# Side-chain replacements in an antibody Fv against RstA

An aspartate on a β-strand, lying beside a cluster of other acidic residues, marks this site on RstA, a DNA-binding transcriptional regulator from Enterobacteriaceae. A helix and several loops surround it. All structures and binding outcomes here come from computation, not measurement.

Target: MNTIVFVEDDAEVGSLIAAYLAKHDMQVTVEPRGDQAEETILRENPDLVLLDIMLPGKDGMTICRDLRAKWSGPIVLLTSPR

Starting Fv: VH: QVQLVQSGAEVKKPGSSVKVSCKASGGTSNSLLYSWVRQAPGQGLEWMGSIITFIGETNYAQKFQGRVTITADESTSTAYMELSSLRSEDTAVYYCARRGFDKKTHWGQGTLVTVSS VL: DIQMTQSPSSVSASVGDRVTITCRASQGIGNYLNWYQQKPGKAPKLLIYAASYLQSGVPSRFSGSGSGTDFTLTISSLQPEDFATYYCQQTTLQKTFGQGTKVEIK

Backbone model:
């Protein structure tokens, strides 16, 4: 089973995307707080991080930079889909 | 700047359906979420539902579950809201709102739907 | 559904006044609350998201505070363009609006 941490502050977006990914056999943990994202990611050690850039407080670019000093897994920053 | 243009005003009979369109233009970023909000004359705002466009997942207000269908066509950058079994209390201005990945929200101009016999 | 109760339902104020509008949720919603401004005949405009974060382009005289169940929108010095109706909206899954607060010129 592939595990994902999804850093997303919008409850509706987080819930709907997690439900969609669960239909595709991905276990998603939604972390709504940017200031807790690093701790959650290190604890969960997921196969993938989905990371919203625009978060209240600590933005996704800052989270990504801070995280890279401590964690080396793949991070996908949320932008427009291709 | 992103602009949302909604379809024109409609007059409907009770028991019929209405489908309002909301076309986005003028921007380069894709939409993440469309929401539909209505406002009866002299009344407050009422959220009806939302759609995440690129996966098609919807979230409907419980009051409208079974009567509302929200869809999106990414090829035309257009969202739709269809409301069935219309009643006089459905007379309202219907707004679409679009949120991009940049968290910016844009609103359509509103569409007046009048339900009368 | 989470009920959102705004008060007051209207306020008469003069340019330069400090205006405070409150919004109460029937159960805890964390910081999942938006504030909107609406002028007659126009679509709503987002002012504040996540209870306290000012939307881009919104004047700094607008501020939001609160968490859990009690929230406040403050206009520190009312301007002529601020006469409008204001709505709170809880932004959990069943996104309900408050009934609105009309700010009128005295």
């Amino acid at each position: 089973m592939n595990t994902i941490v999804f850093v997303e502050d919008d409850a509706e977006v987080g819930s709907l995307i997690a439900a969609y990914l669960a239909k595709h056999d991905m276990q998603v943990t939604v972390e709504p707080r940017g200031d807790q994202a690093e701790e959650t990611i290190l604890r969960e050690n997921p196969d993938l991080v989905l990371l919203d850039i625009m978060l209240p407080g600590k933005d996704g670019m800052t989270i990504c930079r801070d995280l890279r000093a401590k964690w080396s897994g793949p991070i996908v920053l949320l932008t427009s889909p291709r | 700047q992103v602009q949302l243009v909604q379809s024109g005003a409609e007059v409907k009979k009770p028991g019929s359906s209405v489908k309002v369109s909301c076309k986005a233009s003028g921007g380069t970023s894709n939409s993440l979420l469309y929401s539909w909000v209505r406002q009866a004359p002299g009344q407050g705002l009422e959220w009806m539902g939302s759609i995440i466009t690129f996966i098609g997942e919807t979230n409907y207000a419980q009051k409208f579950q079974g009567r509302v269908t929200i869809t999106a066509d990414e090829s035309t950058s257009t969202a739709y809201m269809e409301l069935s079994s219309l009643r006089s209390e459905d007379t309202a201005v219907y707004y679409c709102a679009r949120r991009g990945f940049d968290k910016k929200t844009h609103w359509g101009q509103g569409t007046l739907v009048t339900v009368s016999s | 559904d989470i009920q959102m109760t705004q008060s007051p339902s209207s306020v008469s104020a003069s340019v330069g006044d400090r205006v405070t509008i409150t919004c109460r949720a029937s159960q805890g919603i964390g910081n999942y609350l938006n504030w909107y401004q609406q002028k007659p005949g126009k679509a709503p405009k987002l002012l504040i998201y996540a209870a306290s974060y000012l939307q881009s382009g919104v004047p700094s005289r607008f501020s939001g505070s609160g968490s859990g169940t009690d929230f406040t929108l403050t206009i520190s010095s009312l301007q002529p363009e601020d006469f409008a109706t204001y709505y709170c909206q809880q932004t959990t899954l069943q996104k309900t609006f408050g009934q609105g607060t009309k700010v009128e010129i005295k």

Numbering runs sequentially along each chain. Binder residues carry VH or VL, and unprefixed residues are the target's, including that aspartate, D52. Each design is built on the working design, the best so far, and compared with it.

## Design 1

The replacements are VH N59D + VH D102S. VH N59 hydrogen-bonds to E12 and rests against L16, while VH D102 grazes M54. Honestly, the prediction looks like a large step backward. No reliable bound structure emerges. A carboxylate beside E12 is plausibly repelled, though the serine may contribute.

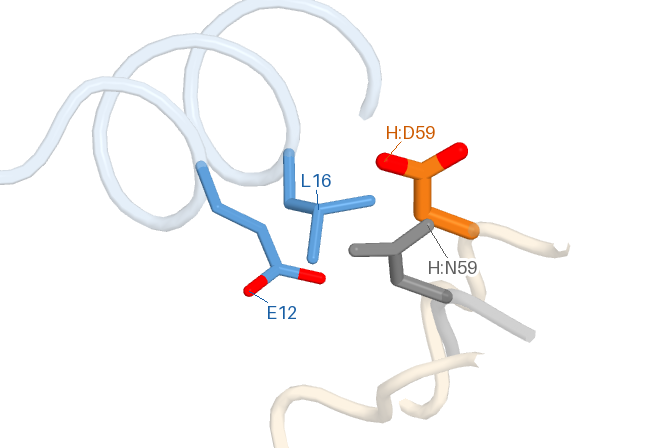
VH N59D near target E12 and L16, with the old side chain gray, the new one orange and target residues blue. Each close-up shows one of several predicted models, with close polar atoms joined by dashes; the text follows the consensus of the predictions, so the two can differ.

## Design 2

In VH T28S + VH N30D + VL Y32R, VH T28 has no stable contact, VH N30 lies against P81, and VL Y32 touches A11 and hydrogen-bonds to the D9 backbone. Predicted binding is on a par with the working design. VH D30 adds a hydrogen bond to S80 and a salt bridge to R82, while VL R32 reproduces the tyrosine's contacts. Why the additions bring no net gain is unclear.

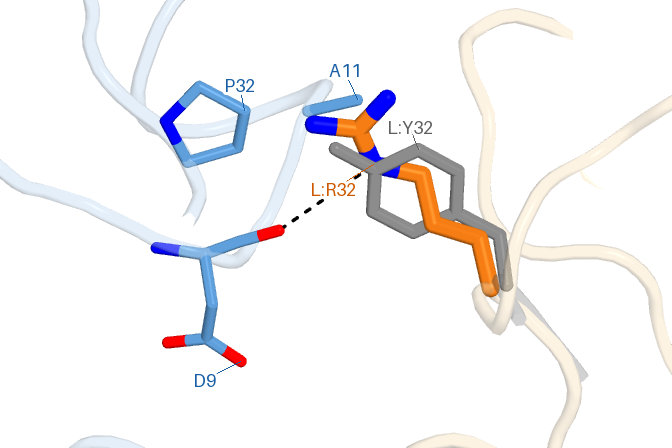
VL Y32R beside target D9, A11 and P32.

## Design 3

Next is VH I52M + VH I55Y + VH R99L. The isoleucines, in CDR-H2, together cover V13, L16, I17 and Y20 on the helix, and VH R99, in CDR-H3, pairs with D10. The combination is predicted to be strongly unfavorable for binding. The complex cannot be modelled with confidence. Disturbed hydrophobic packing, the missing charge or both could be responsible.

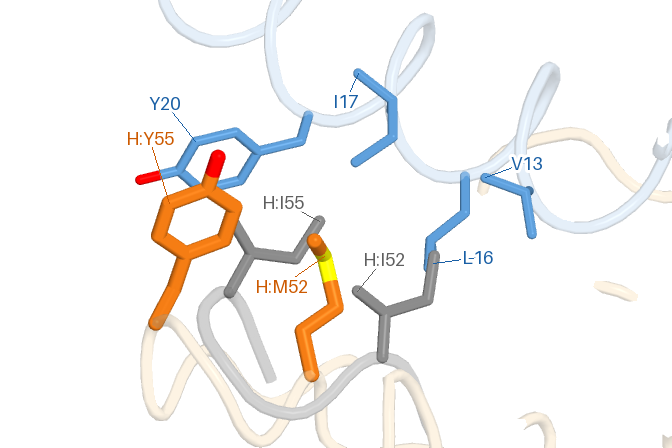
VH I52M + VH I55Y facing target V13, L16, I17 and Y20.

## Design 4

VH N30D + VH E57M changes the asparagine against P81 and a glutamate that lies over L16 and Y20 while salt-bridging K23. The modelled mutant looks like an improvement and becomes the working design. VH D30 hydrogen-bonds to S80, and VH M57 gives up the salt bridge but extends its packing to A19. Methionine probably suits this largely nonpolar helix face better, although neither replacement is tested alone.

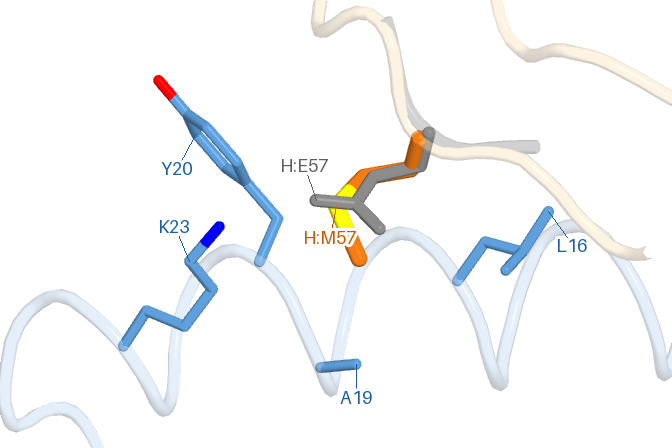
VH E57M among target L16, A19, Y20 and K23.

## Design 5

In VH T28E + VH F101T, the threonine has no regular partner, and the CDR-H3 phenylalanine lies along L78, T79, S80 and P81. The computed result is a large loss of binding. VH T101 only brushes T79 and S80, VH E28 scarcely reaches R82, and VH M57 leaves A19. Threonine is likely too small to cover the ring's surface.

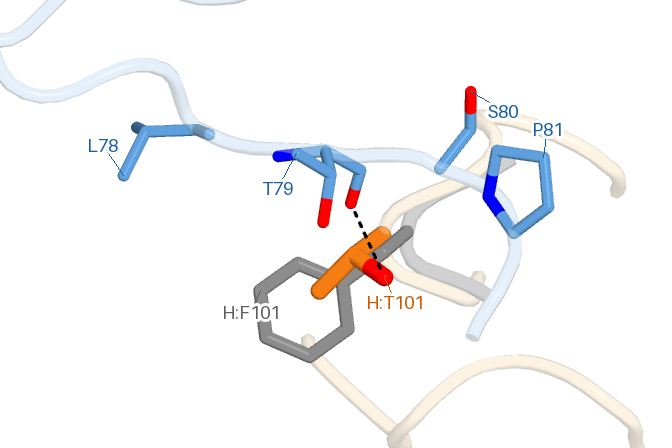
VH F101T beside target L78, T79, S80 and P81.

## Design 6

VL Y32R + VL T91A alters a tyrosine resting on A11 and a threonine in faint contact with A11 and E12. The pair is predicted to be neutral for binding and is not kept. VL R32 stays on A11 and hydrogen-bonds to the D9 backbone, while VL A91 grazes A11. Arginine again appears to be an adequate substitute, forming no salt bridge despite the nearby acids.

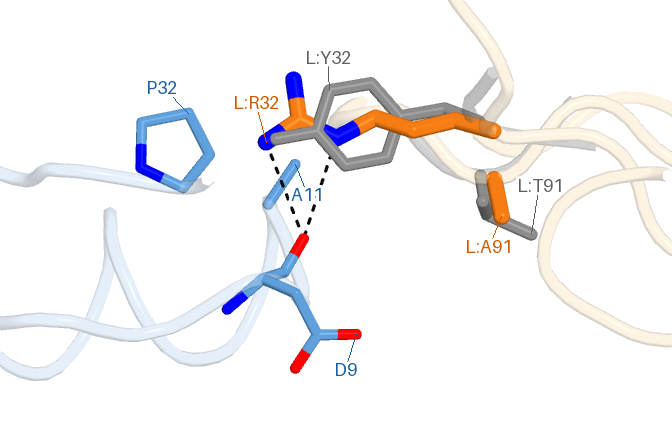
VL Y32R + VL T91A with target D9, A11 and P32.

## Design 7

VH T53P replaces a CDR-H2 residue with no lasting target contact. Honestly, the prediction looks like an improvement, and this becomes the working design. Proline makes no steady contact either, but VH L33 now meets E12 and VH M57 reaches K23. The benefit seems indirect: proline restricts the backbone and may steady the loop that faces the helix.

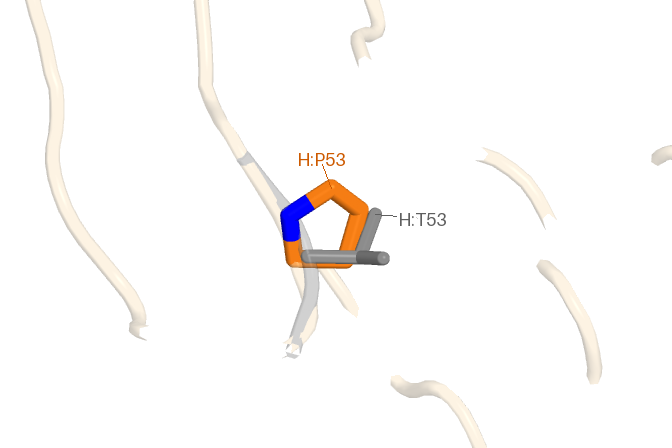
VH T53P, with no target residue close enough to draw.

## Design 8

The replacements are VH R99K + VL T91I + VL K95N. VH R99 now salt-bridges E8 and D10, VL T91 grazes A11, and VL K95 pairs with E12. Predicted binding falls far below the working design. VH K99 holds D10 but loses E8, VL N95 offers E12 only a hydrogen bond, and VH N59 loses its own bond to E12. Weaker charge pairing probably outweighs the new packing of VL I91 on A11 and E12.

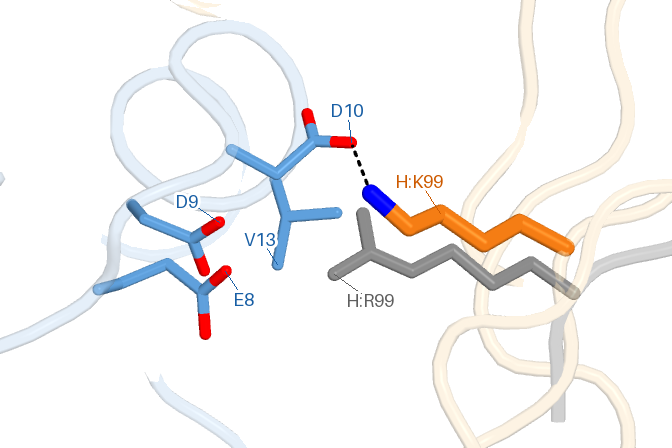
VH R99K near target E8, D9, D10 and V13.

## Design 9

VH F54N + VH R99T + VL Y32V replaces a ring on P81, the arginine bridging E8 and D10, and a ring on A11. The set is computed to be highly unfavorable for binding. VH T99 has no stable partner, VH N54 hardly reaches P81, and VL V32 just skims D9. Each smaller side chain gives up contact, so the cause may be shared.

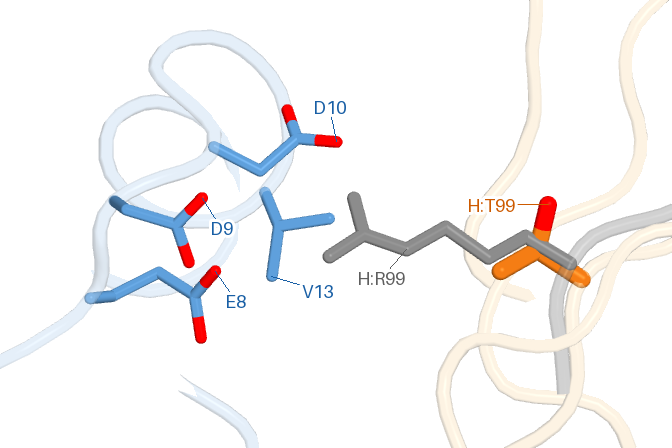
VH R99T with target E8, D9, D10 and V13.

## Design 10

In VH S29K + VH R99F + VL Y32F, the serine brushes S80, the arginine pairs with E8 and D10, and the tyrosine sits on A11. The modelled mutant looks like a step backward. VH K29 and VH F99 make no steady contact, while VL F32 covers A11 and P32. Lost salt bridges are a likely cost, yet the drop is smaller than in the lysine-containing design 8, so the accompanying replacements evidently matter too.

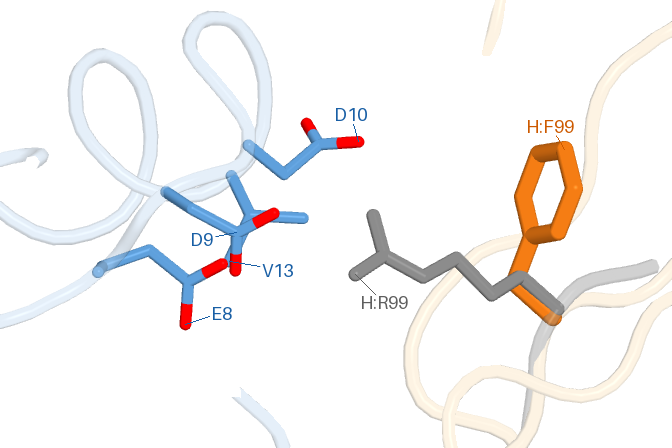
VH R99F near target E8, D9, D10 and V13.

## Design 11

Next comes VH K103N + VL Y49W + VL L93T. VH K103 salt-bridges E8, D9 and D52 and hydrogen-bonds to the M54 backbone. Framework residue VL Y49 grazes P56, and VL L93 lies on S15. The computed result is a large loss of binding. VH N103 hydrogen-bonds to D52 and the M54 backbone, VL W49 meets D9 and P56, and VL T93 nearly leaves S15. Although VH R99 picks up D52, a neutral amide probably cannot replace lysine among these acids.

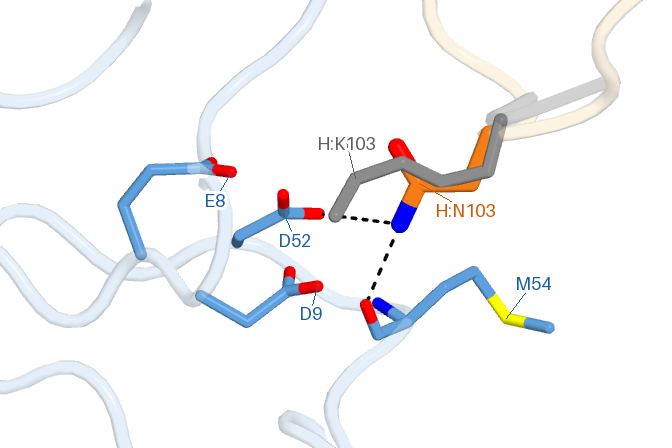
VH K103N among target E8, D9, D52 and M54.

## Design 12

VH K103L + VL Y32R changes the lysine held by E8, D9 and D52 and the tyrosine on A11. The pair is predicted to be very unfavorable for binding. No dependable binding arrangement is found. Since VL Y32R is tolerated in designs 2 and 6, suspicion falls on leucine, which offers the acids neither charge nor side-chain hydrogen bonds.

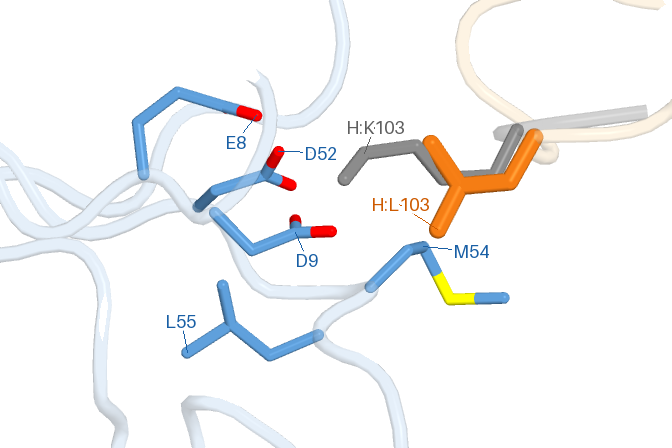
VH K103L beside target E8, D9, D52, M54 and L55.

## Design 13

VH L33F + VL L93I replaces leucines that rest on E12 and S15, respectively. Honestly, the prediction looks like a major step backward. VH F33 adds V13 and VL I93 adds A11, but VH D30 loses P81 and its backbone hydrogen bond with S80. The altered shapes may shift the Fv on the helix, though the contacts do not explain so large a drop.

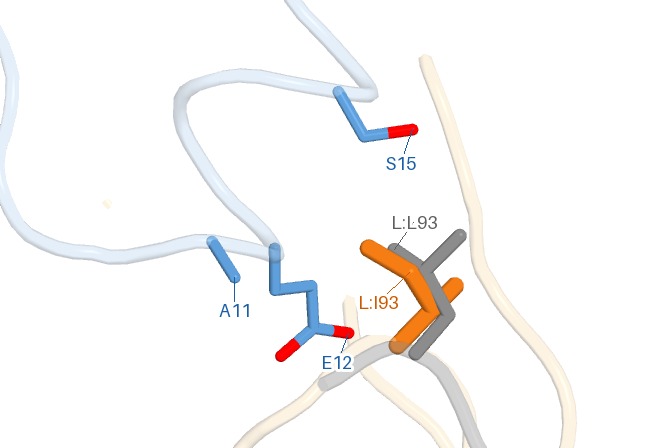
VL L93I near target A11, E12 and S15.

## Design 14

In VH F101Y + VH D102W + VL T91I, the phenylalanine spans L78 to P81, the aspartate skims M54, and the threonine skims A11. Predicted binding is far weaker than for the working design. VH Y101 keeps the ring's contacts, VH W102 packs against I53 and M54, and VL I91 still only grazes A11. VH D30 loses its backbone bond with S80. Added bulk may strain CDR-H3, but the contacts single out no cause.

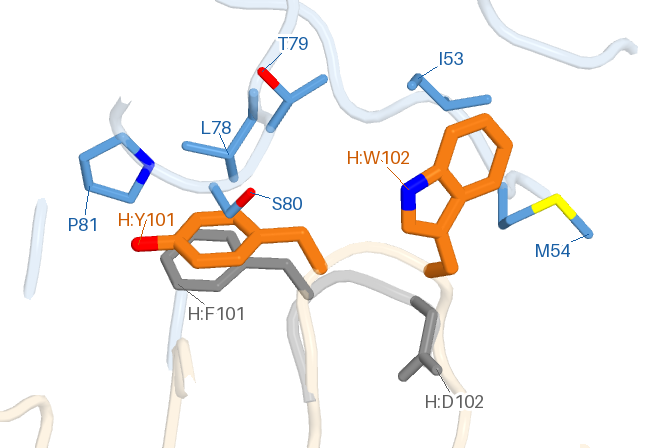
VH F101Y + VH D102W with target I53, M54 and L78 through P81.

## Design 15

VH F101W + VH K104R changes the ring along L78 to P81 and a lysine without a stable partner. The pair is computed to be neutral for binding and is not carried forward. VH W101 covers the same residues, VH R104 stays free, and VH D30 and VH M57 lose some contact with S80 and K23, respectively. The larger ring seems to fit without advantage.

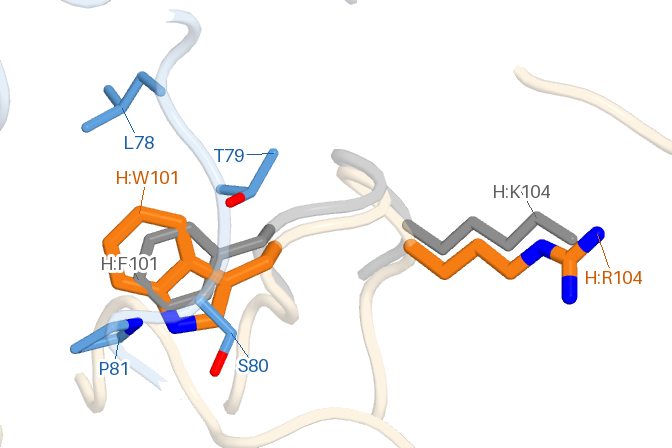
VH F101W against target L78, T79, S80 and P81.

## Design 16

VH F101W + VH D102N + VH T105Q replaces the phenylalanine on L78 to P81, the aspartate grazing M54, and a threonine with no regular contact. The modelled mutant looks like an improvement and becomes the working design. VH W101 now reaches I17 and D52 alongside L78 and T79, leaving S80 and P81. VH N102 brushes M54 and S80, and VH Q105 remains free. Removing a negative charge near the acids may let the ring settle differently, but no replacement is isolated.

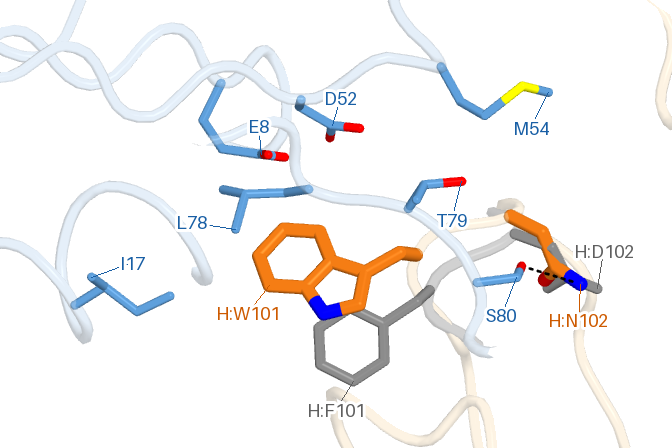
VH F101W + VH D102N near target E8, I17, D52, M54, L78, T79 and S80.

## The resulting Fv

Design 16 is the best overall, with a confidently modelled interface and far better predicted binding than the start. It carries VH N30D + VH T53P + VH E57M + VH F101W + VH D102N + VH T105Q.

Final Fv: VH: QVQLVQSGAEVKKPGSSVKVSCKASGGTSDSLLYSWVRQAPGQGLEWMGSIIPFIGMTNYAQKFQGRVTITADESTSTAYMELSSLRSEDTAVYYCARRGWNKKQHWGQGTLVTVSS VL: DIQMTQSPSSVSASVGDRVTITCRASQGIGNYLNWYQQKPGKAPKLLIYAASYLQSGVPSRFSGSGSGTDFTLTISSLQPEDFATYYCQQTTLQKTFGQGTKVEIK

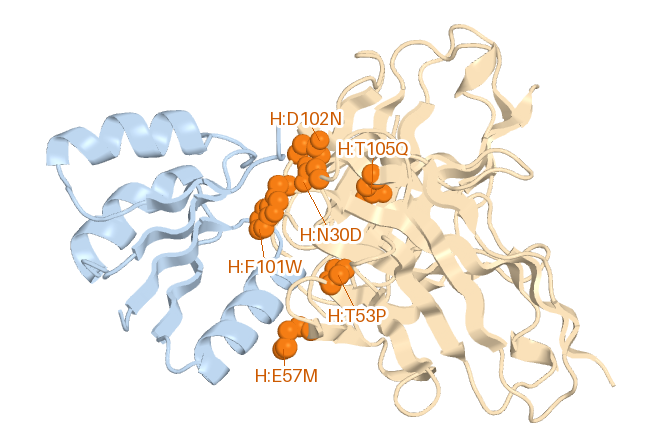
The whole final complex, with the target pale blue, the binder pale orange and side chains that differ from the start as orange spheres.

## What RstA wants from a binder

The predictions favor positive charge at the acidic cluster: lysine at VH 103 for E8, D9 and D52, and arginine at VH 99 for D10. E12 is served by VL K95 and by neutral hydrogen-bond donors, VH S50 and VH N59.

Along the helix from V13 to Y20, they favor the nonpolar VH L32, VH I52, VH I55 and VH M57, supported by VH P53. The surface around L78 suits a large aromatic at VH 101, best as tryptophan accompanied by VH N102 and VH Q105. VH D30 supplies a hydrogen bond to S80, and VL 32 accepts tyrosine or arginine.

They argue against uncharged residues at VH 99 or VH 103, an acid at VH 59, a small side chain at VH 101, and reshaping VH L33 and VL L93 together. These warnings come from combined replacements, so each is an inference. Extra contacts alone are no guide, since several designs gain them and are still predicted to bind worse.